Researcher: The target is a methyl-accepting chemotaxis protein from Vibrio, possibly a single domain of it: MVKRFASHASEASTSANSASEEAANGEAQVQSTIVAVRELTAEVRNASLVVQQLDQNTQNAGSILDAISAIAEQTNLLALNAAIEAARAGEQGRGFAVVADEVRTLASRTQSSSQEIQSVLHELQEQTKTAANIISESAFGAEECVKKSLVAEQS

The starting design is a minibinder of 67 residues: FSEIIKGIIKVIKKLIKKLKNGPPELAKQVRRLIKALKKLLKKISGDGEVEEDMEEIEEEIAEAENN

Predicted complex (target, then binder):
């Protein structure tokens, strides 16, 4: 009878020590998760900075293309006027008419190229917005993970 | 765009390295971010300009998924 009581006391002590070690391991795992989430959050913030820089540069490129399109449109109109004046000069204006038509063709091609590049920039702007949204979702998800981990630790 | 290209490559590689240690649901969201950043990288770079960097990124993604 005494040996059975001593054996049960020893088993209870071993079980208590094992439970204490499992609790300490669980707390360490929560702390490791919080550190990992915070490190990942820092890299998400770095992604946000790069995407913001891309968005700014894309907007700046768009403004430059708008100016190029306006210049090409103005050049087209000037070349049209030059072609009209060349026609009024008759045979004396034939050389000028050829140059005016060439300039008009160049202006028209410039407008078409600007429009193609603006379409590419528009797609880039939409993909940048998508990346920014995903960055915001990732940052929010990381904050929620930290909050849930802190609540679990306090339990 | 050259500095931005370098910045995106650097961020992608850093995100992949930190991804292994993160919670699974957050890791899934960050993988979506990496995919979006890869699309941006292709859009702002010229043909072939980042091919070596893209190969390195794909190798790092594969290593992260095997662990």
């Amino acid at each position: 009878m005494v040996k059975r009581f001593a054996s049960h006391a020893s088993e209870a002590s071993t079980s208590a020590n094992s439970a204490s070690e499992e609790a300490a391991n669980g707390e360490a795992q929560v702390q490791s998760t919080i550190v990992a989430v915070r490190e990942l959050t820092a890299e998400v913030r770095n992604a946000s900075l790069v995407v913001q820089q891309l968005d700014q540069n894309t907007q700046n490129a768009g403004s430059i293309l708008d100016a190029i399109s306006a210049i090409a449109e103005q050049t087209n109109l000037l070349a049209l006027n030059a072609a009209i004046e060349a026609a009024r000069a008759g045979e004396q204006g034939r050389g000028f008419a050829v140059v005016a038509d060439e300039v008009r063709t160049l202006a028209s091609r410039t407008q078409s190229s600007s429009q193609e590049i603006q379409s590419v920039l528009h797609e880039l702007q939409e993909q940048t917005k998508t990346a920014a949204n995903i960055i915001s979702e990732s940052a929010f998800g990381a904050e929620e993970c930290v909050k849930k981990s802190l609540v679990a630790e306090q339990s | 765009f050259s500095e931005i290209i370098k910045g995106i490559i650097k961020v992608i590689k850093k995100l992949i390295k930190k991804l292994k240690n993160g919670p699974p649901e957050l890791a899934k969201q960050v993988r979506r971010l990496i995919k979006a950043l890869k699309k941006l990288l292709k859009k702002i770079s010229g043909d072939g300009e980042v091919e070596e960097d893209m190969e390195e990124i794909e190798e790092e993604i594969a290593e992260a998924e095997n662990n």

What does the site look like?

Modeller: It is a helical surface, with stretches running from target Thr33 to Asn57 and from Glu123 to Cys145. Leucines, valines, isoleucines and alanines lie among polar and acidic side chains. The starting design has no reliable placement on the target. Every structure and every change in binding here comes from computation, with nothing measured.

Researcher: The first step is Asn21→Ser, in the binder's first helix. With the placement uncertain, Asn21 has no known partner. What does a smaller polar residue do?

Modeller: Predicted binding is essentially unchanged, and the binder's position remains unresolved. The starting design stays as the best design so far.

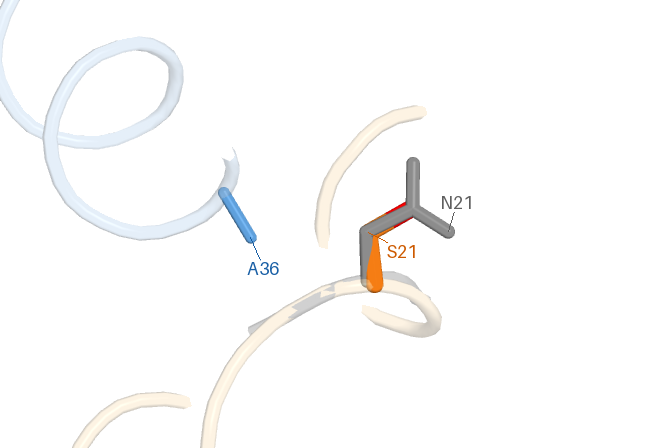
Asn21→Ser near target Ala36, with the old side chain in gray, the new one in orange and target residues in blue. Dashes in these pictures mark polar contacts in a single prediction; only those that persist from model to model count as bonds in the text.

Researcher: What about Asn21→Met, a longer and greasier side chain at the same position?

Modeller: That is predicted to impair binding, so it is dropped. There is again no dependable pose. Methionine generally pays off when it can be buried, and it may have nowhere to go here.

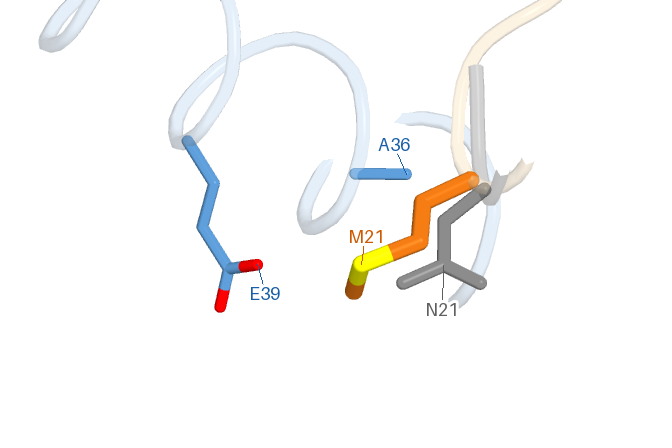
Asn21→Met, shown with target Ala36 and Glu39.

Researcher: In the binder's second helix, Gln29 has no established contacts either. How does Gln29→Tyr fare?

Modeller: It scores below the starting design, and glutamine stays. Tyrosine swaps a flexible amide for a large ring, but with the binder still unplaced, I can't tie the loss to any contact.

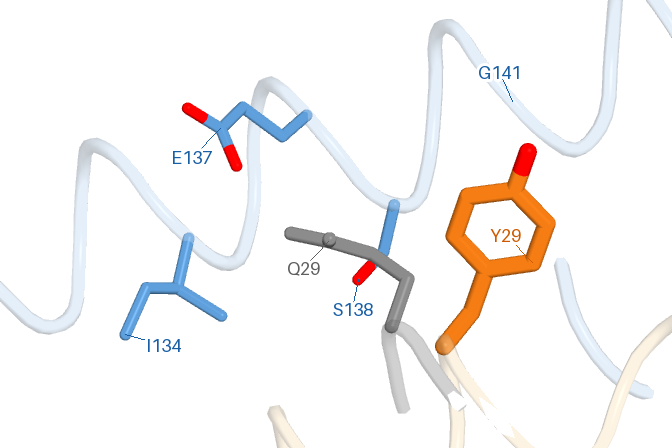
Gln29→Tyr beside target Ile134, Glu137, Ser138 and Gly141.

Researcher: Phe1→Tyr adds a hydroxyl to the ring at the binder's N-terminus, where no partner can be assigned. Does that matter?

Modeller: Predicted binding is reduced, and the substitution is set aside. The new ring has no trustworthy contacts to explain why.

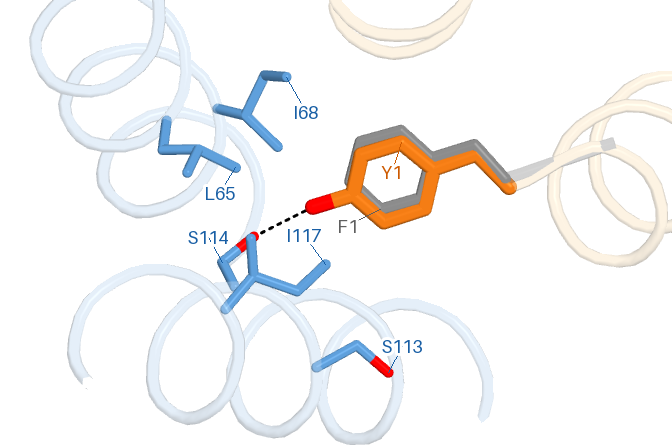
Phe1→Tyr with target Leu65, Ile68, Ser113, Ser114 and Ile117, the old binder overlaid on the new pose.

Researcher: Next is Leu40→Gln, which makes a hydrophobic position in the binder's second helix polar. What the leucine touches is unknown.

Modeller: The variant scores about level with the starting design and does not replace it. Neither has a settled pose, so this says little about what the position needs in a formed interface.

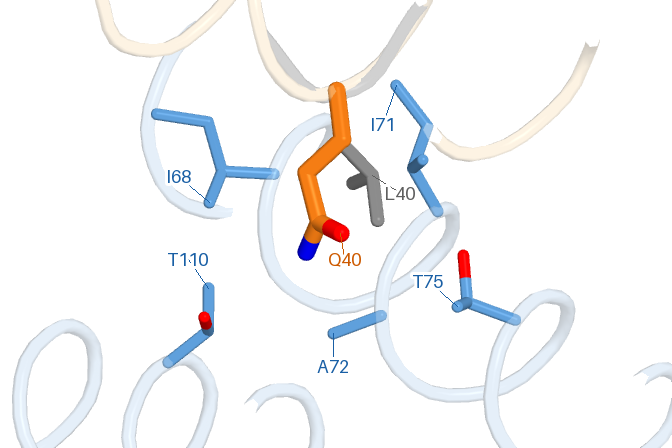
Leu40→Gln with target Ile68, Ile71, Ala72, Thr75 and Thr110, the old binder overlaid on the new pose.

Researcher: Back at binder Gln29, still without a defined partner, what does Gln29→Asp give?

Modeller: It is predicted to impair binding and is discarded. The pose stays uncertain. Aspartate is shorter, charged and less inclined to form a helix, and any of these could contribute.

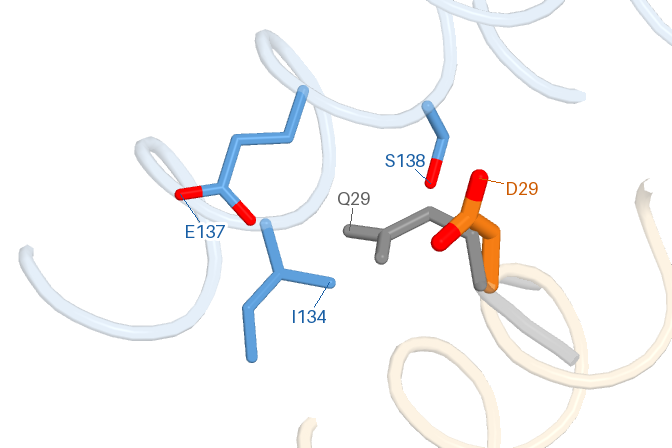
Gln29→Asp beside target Ile134, Glu137 and Ser138.

Researcher: Lys39→Tyr trades a positive charge for an aromatic ring in the binder's second helix. The lysine has no assignable contacts. What happens?

Modeller: Predicted binding drops, so lysine is retained. The tyrosine brings no definite docking position, and the cause is unclear.

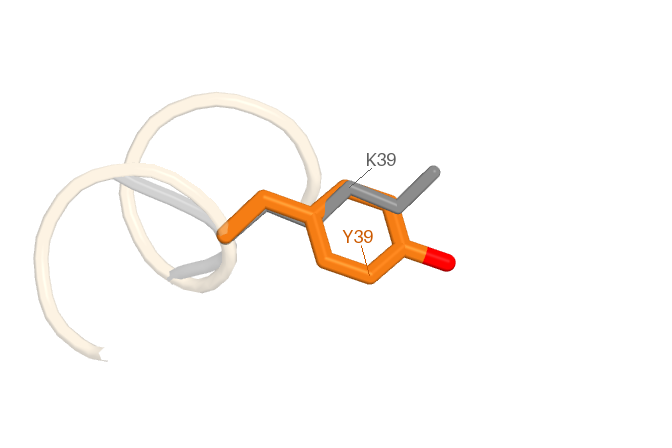
Lys39→Tyr, the old binder overlaid on the new pose, with no target residue near enough to draw.

Researcher: Gly7→Val puts a branched side chain into the binder's first helix, at a glycine with no known target neighbours. What is the effect?

Modeller: This scores below the starting design and is not kept. Valine could crowd a spot that glycine leaves open, though that is only a guess while the binder remains unplaced.

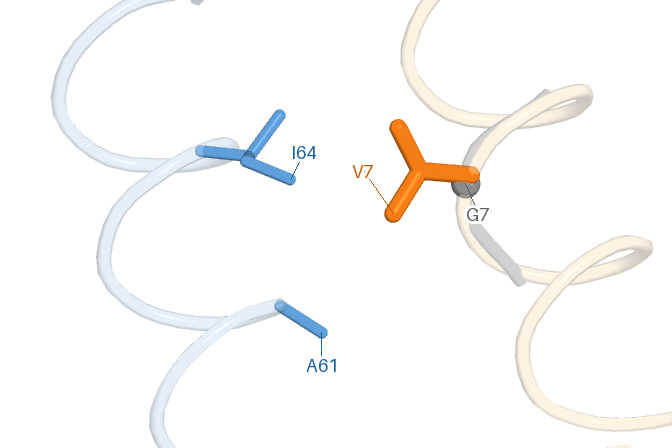
Gly7→Val with target Ala61 and Ile64, the old binder overlaid on the new pose.

Researcher: And Leu37→Arg, in the binder's second helix? This leucine also lacks a defined target contact.

Modeller: The substitution is predicted to impair binding, and no convincing pose emerges. If the leucine helps hold the binder's helices together, a charge there would be costly. Leu37 stays.

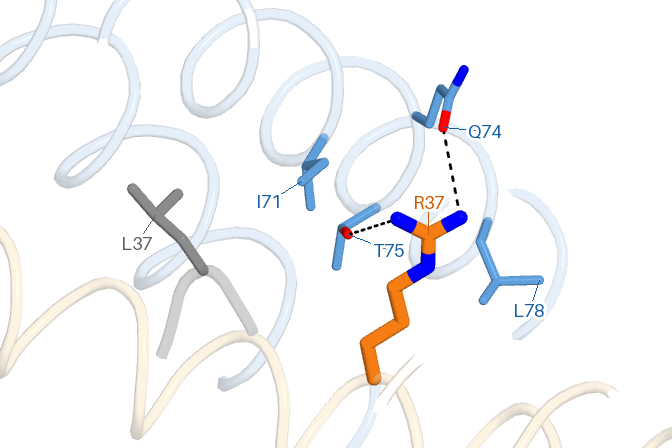
Leu37→Arg with target Ile71, Gln74, Thr75 and Leu78, the old binder overlaid on the new pose.

Researcher: Leu33→Met keeps a hydrophobic side chain one turn earlier in that helix, again with no partner to go on. How does it compare?

Modeller: Predicted binding is reduced, leaving the starting design in place. Leucine's branched, less flexible shape may suit the position better, but no reliable contacts are available to check that.

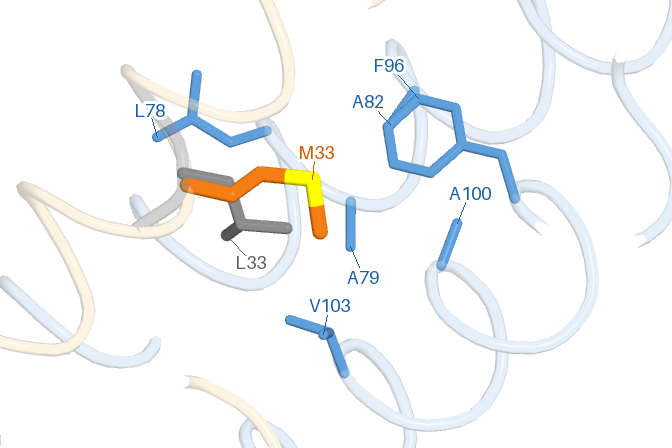
Leu33→Met with target Leu78, Ala79, Ala82, Phe96, Ala100 and Val103, the old binder overlaid on the new pose.

Researcher: Lys18→Ser shortens a side chain in the binder's first helix and removes its charge. Lys18 has no established partner. What comes of it?

Modeller: It is predicted to improve binding greatly, and this becomes the best design so far. The binder now takes a definite position on the target. Ser18 itself only grazes target Leu40, which hardly accounts for so large a gain. My inference is that the long, charged lysine gets in the way of the helix settling against this hydrophobic spot, and serine leaves room.

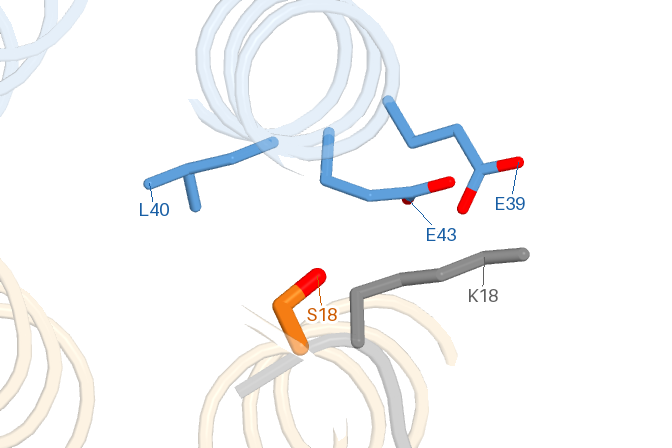
Lys18→Ser beside target Glu39, Leu40 and Glu43.

Researcher: In that design, Lys43 in the binder's second helix forms a salt bridge with target Glu123 and lies against Leu124 and Gln127. What does Lys43→Glu do?

Modeller: It scores far below the best design so far, and the binder loses its defined position. Reversing the charge probably turns attraction to target Glu123 into repulsion. Glutamate also has a shorter carbon chain to rest on target Leu124. The design goes on with Lys43 and Ser18.

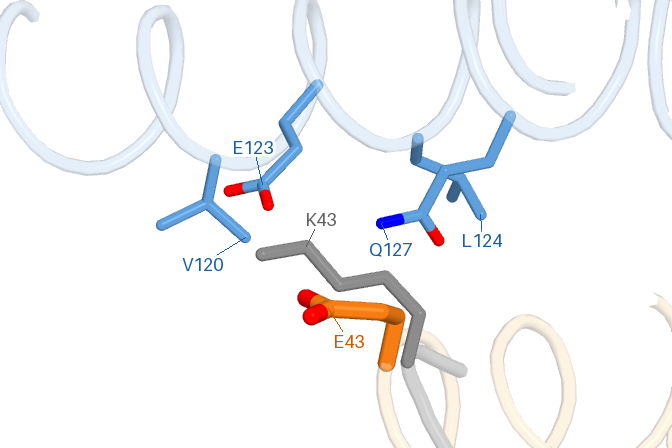
Lys43→Glu among target Val120, Glu123, Leu124 and Gln127.

Researcher: Binder Phe1, just ahead of the first helix, now rests on target Leu54 and Asn57. How does Phe1→Ser fare?

Modeller: Predicted binding is much improved, and Ser1 joins Ser18 in the best design so far. The serine makes no persistent contact with the target, so new contacts at this position don't explain the gain. Perhaps a bulky ring at the terminus keeps the neighbouring helix from seating well. That would also fit the earlier loss with tyrosine, although that comparison lacks a reliable pose. A residue can touch the target and still be a liability.

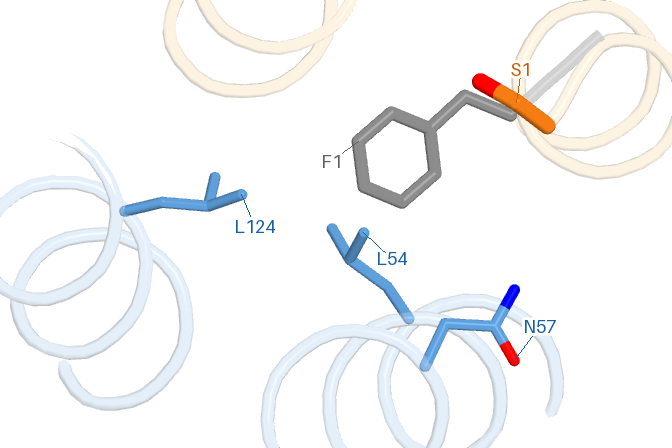
Phe1→Ser near target Leu54, Asn57 and Leu124.

Researcher: Binder Leu33 sits against target Ile134 and Ile135. What is the result of Leu33→Arg?

Modeller: Predicted binding is sharply reduced and the pose becomes unreliable, so leucine is kept. Two isoleucines offer a charged group no hydrogen bonds to replace those it makes with water, which is the likely cost. Since methionine also scores lower in the starting design, shape may matter here as well as hydrophobicity.

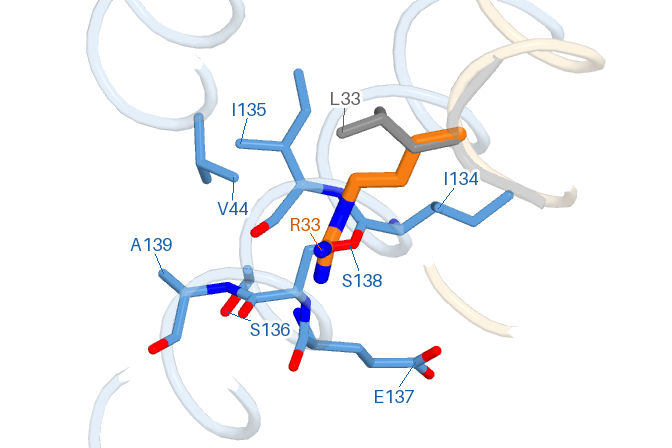
Leu33→Arg with target Val44 and Ile134 through Ala139, the variant overlaid on the earlier design's pose.

Researcher: Ile44, further along the binder's second helix, contacts target Leu54 and Leu124. What about Ile44→His?

Modeller: That is predicted to impair binding severely, and the binder no longer has a clear placement. Isoleucine spans leucines from both stretches of the site. Histidine's flat, polar ring is probably a poor fit between them, so Ile44 stays.

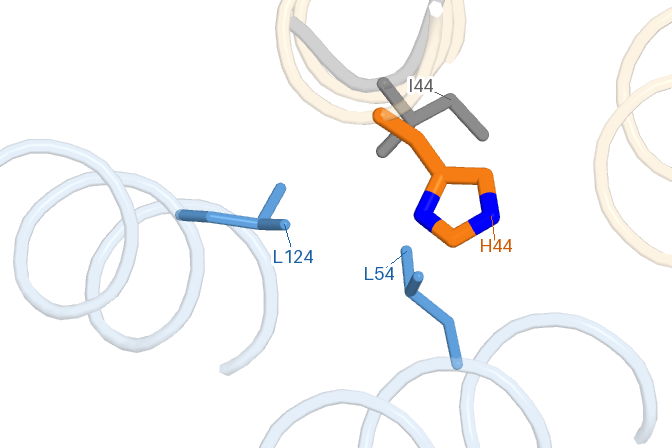
Ile44→His beside target Leu54 and Leu124.

Researcher: Binder Gln29 now hydrogen-bonds to the backbone of target Ile134 and to Ser138, and leans on Glu137 and Ser138. Gln29→Asn keeps the amide on a shorter chain. What does that do?

Modeller: Predicted binding is about the same, and glutamine is retained. Asn29 only brushes target Ile134, Glu137, Ser138 and Gly141, without those hydrogen bonds, while binder Leu26 gains a contact with target Ala142. Either that packing compensates or the hydrogen bonds contribute little. Given the earlier losses with tyrosine and aspartate, a neutral amide may suit this position, though those results come from a binder with no settled pose.

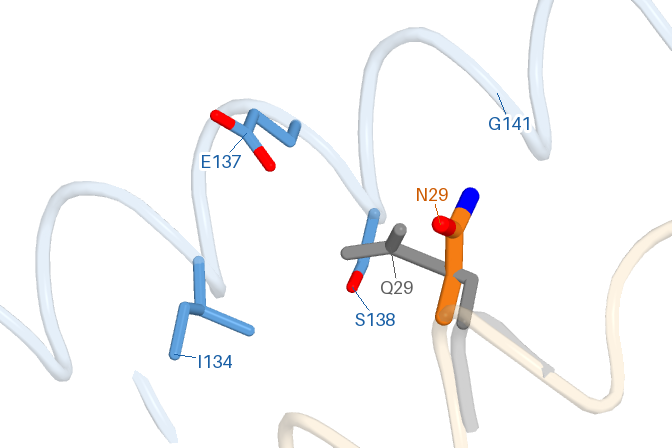
Gln29→Asn beside target Ile134, Glu137, Ser138 and Gly141.

Researcher: Which design comes out best overall?

Modeller: The one carrying Phe1→Ser and Lys18→Ser. It scores far above the starting design, and its interface is predicted with confidence. Its sequence is: SSEIIKGIIKVIKKLIKSLKNGPPELAKQVRRLIKALKKLLKKISGDGEVEEDMEEIEEEIAEAENN

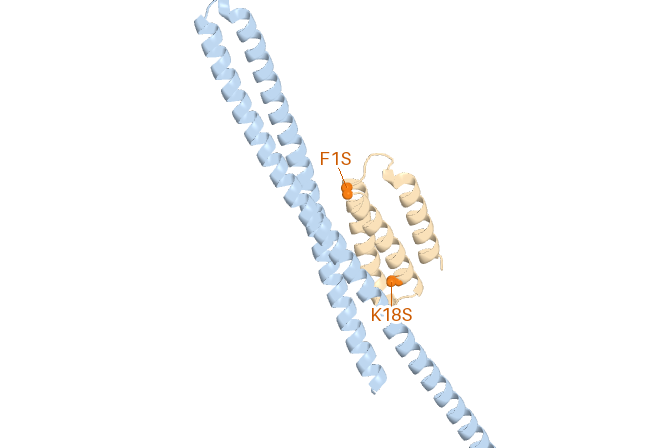
The whole final complex, with the target in pale blue, the binder in pale orange and the side chains that differ from the start as orange spheres.

Researcher: What does this target want from a binder?

Modeller: The predictions favor a pair of helices presenting aliphatic side chains, with charges matched to the target's glutamates. On the binder's first helix, Ile4 meets target Gln53, Leu54 and Asn57, Ile8 meets Val50, and Val11 meets Asn46 and Ala47. Binder Lys14 lies on target Glu43, and Ser18 rests on target Leu40 in this final model. Around the turn, binder Pro23, Glu25, Leu26 and Val30 together cover target Thr33, Val37, Leu40, Gly141 and Cys145.

The second helix holds the clearest requirements. The predictions favor leucine at binder position 33 against target Ile134 and Ile135, a hydrophobic residue such as isoleucine at 44 against Leu54 and Leu124, and a positive charge at 43 opposite Glu123. Binder Ala36 and Leu40 extend the packing over target Ala131, the leucine also reaching Leu54, Gln127 and Thr128, while binder Arg32 pairs with target Glu137. The individual worth of those three in this pose is untested. Binder position 29 accepts either glutamine or asparagine.

At binder positions 1 and 18, the predictions favor a small serine, even though it touches little. They argue against an aromatic ring at 1, lysine at 18, an acid at 43, and charged or polar groups at 33 and 44, where the target offers hydrophobic side chains.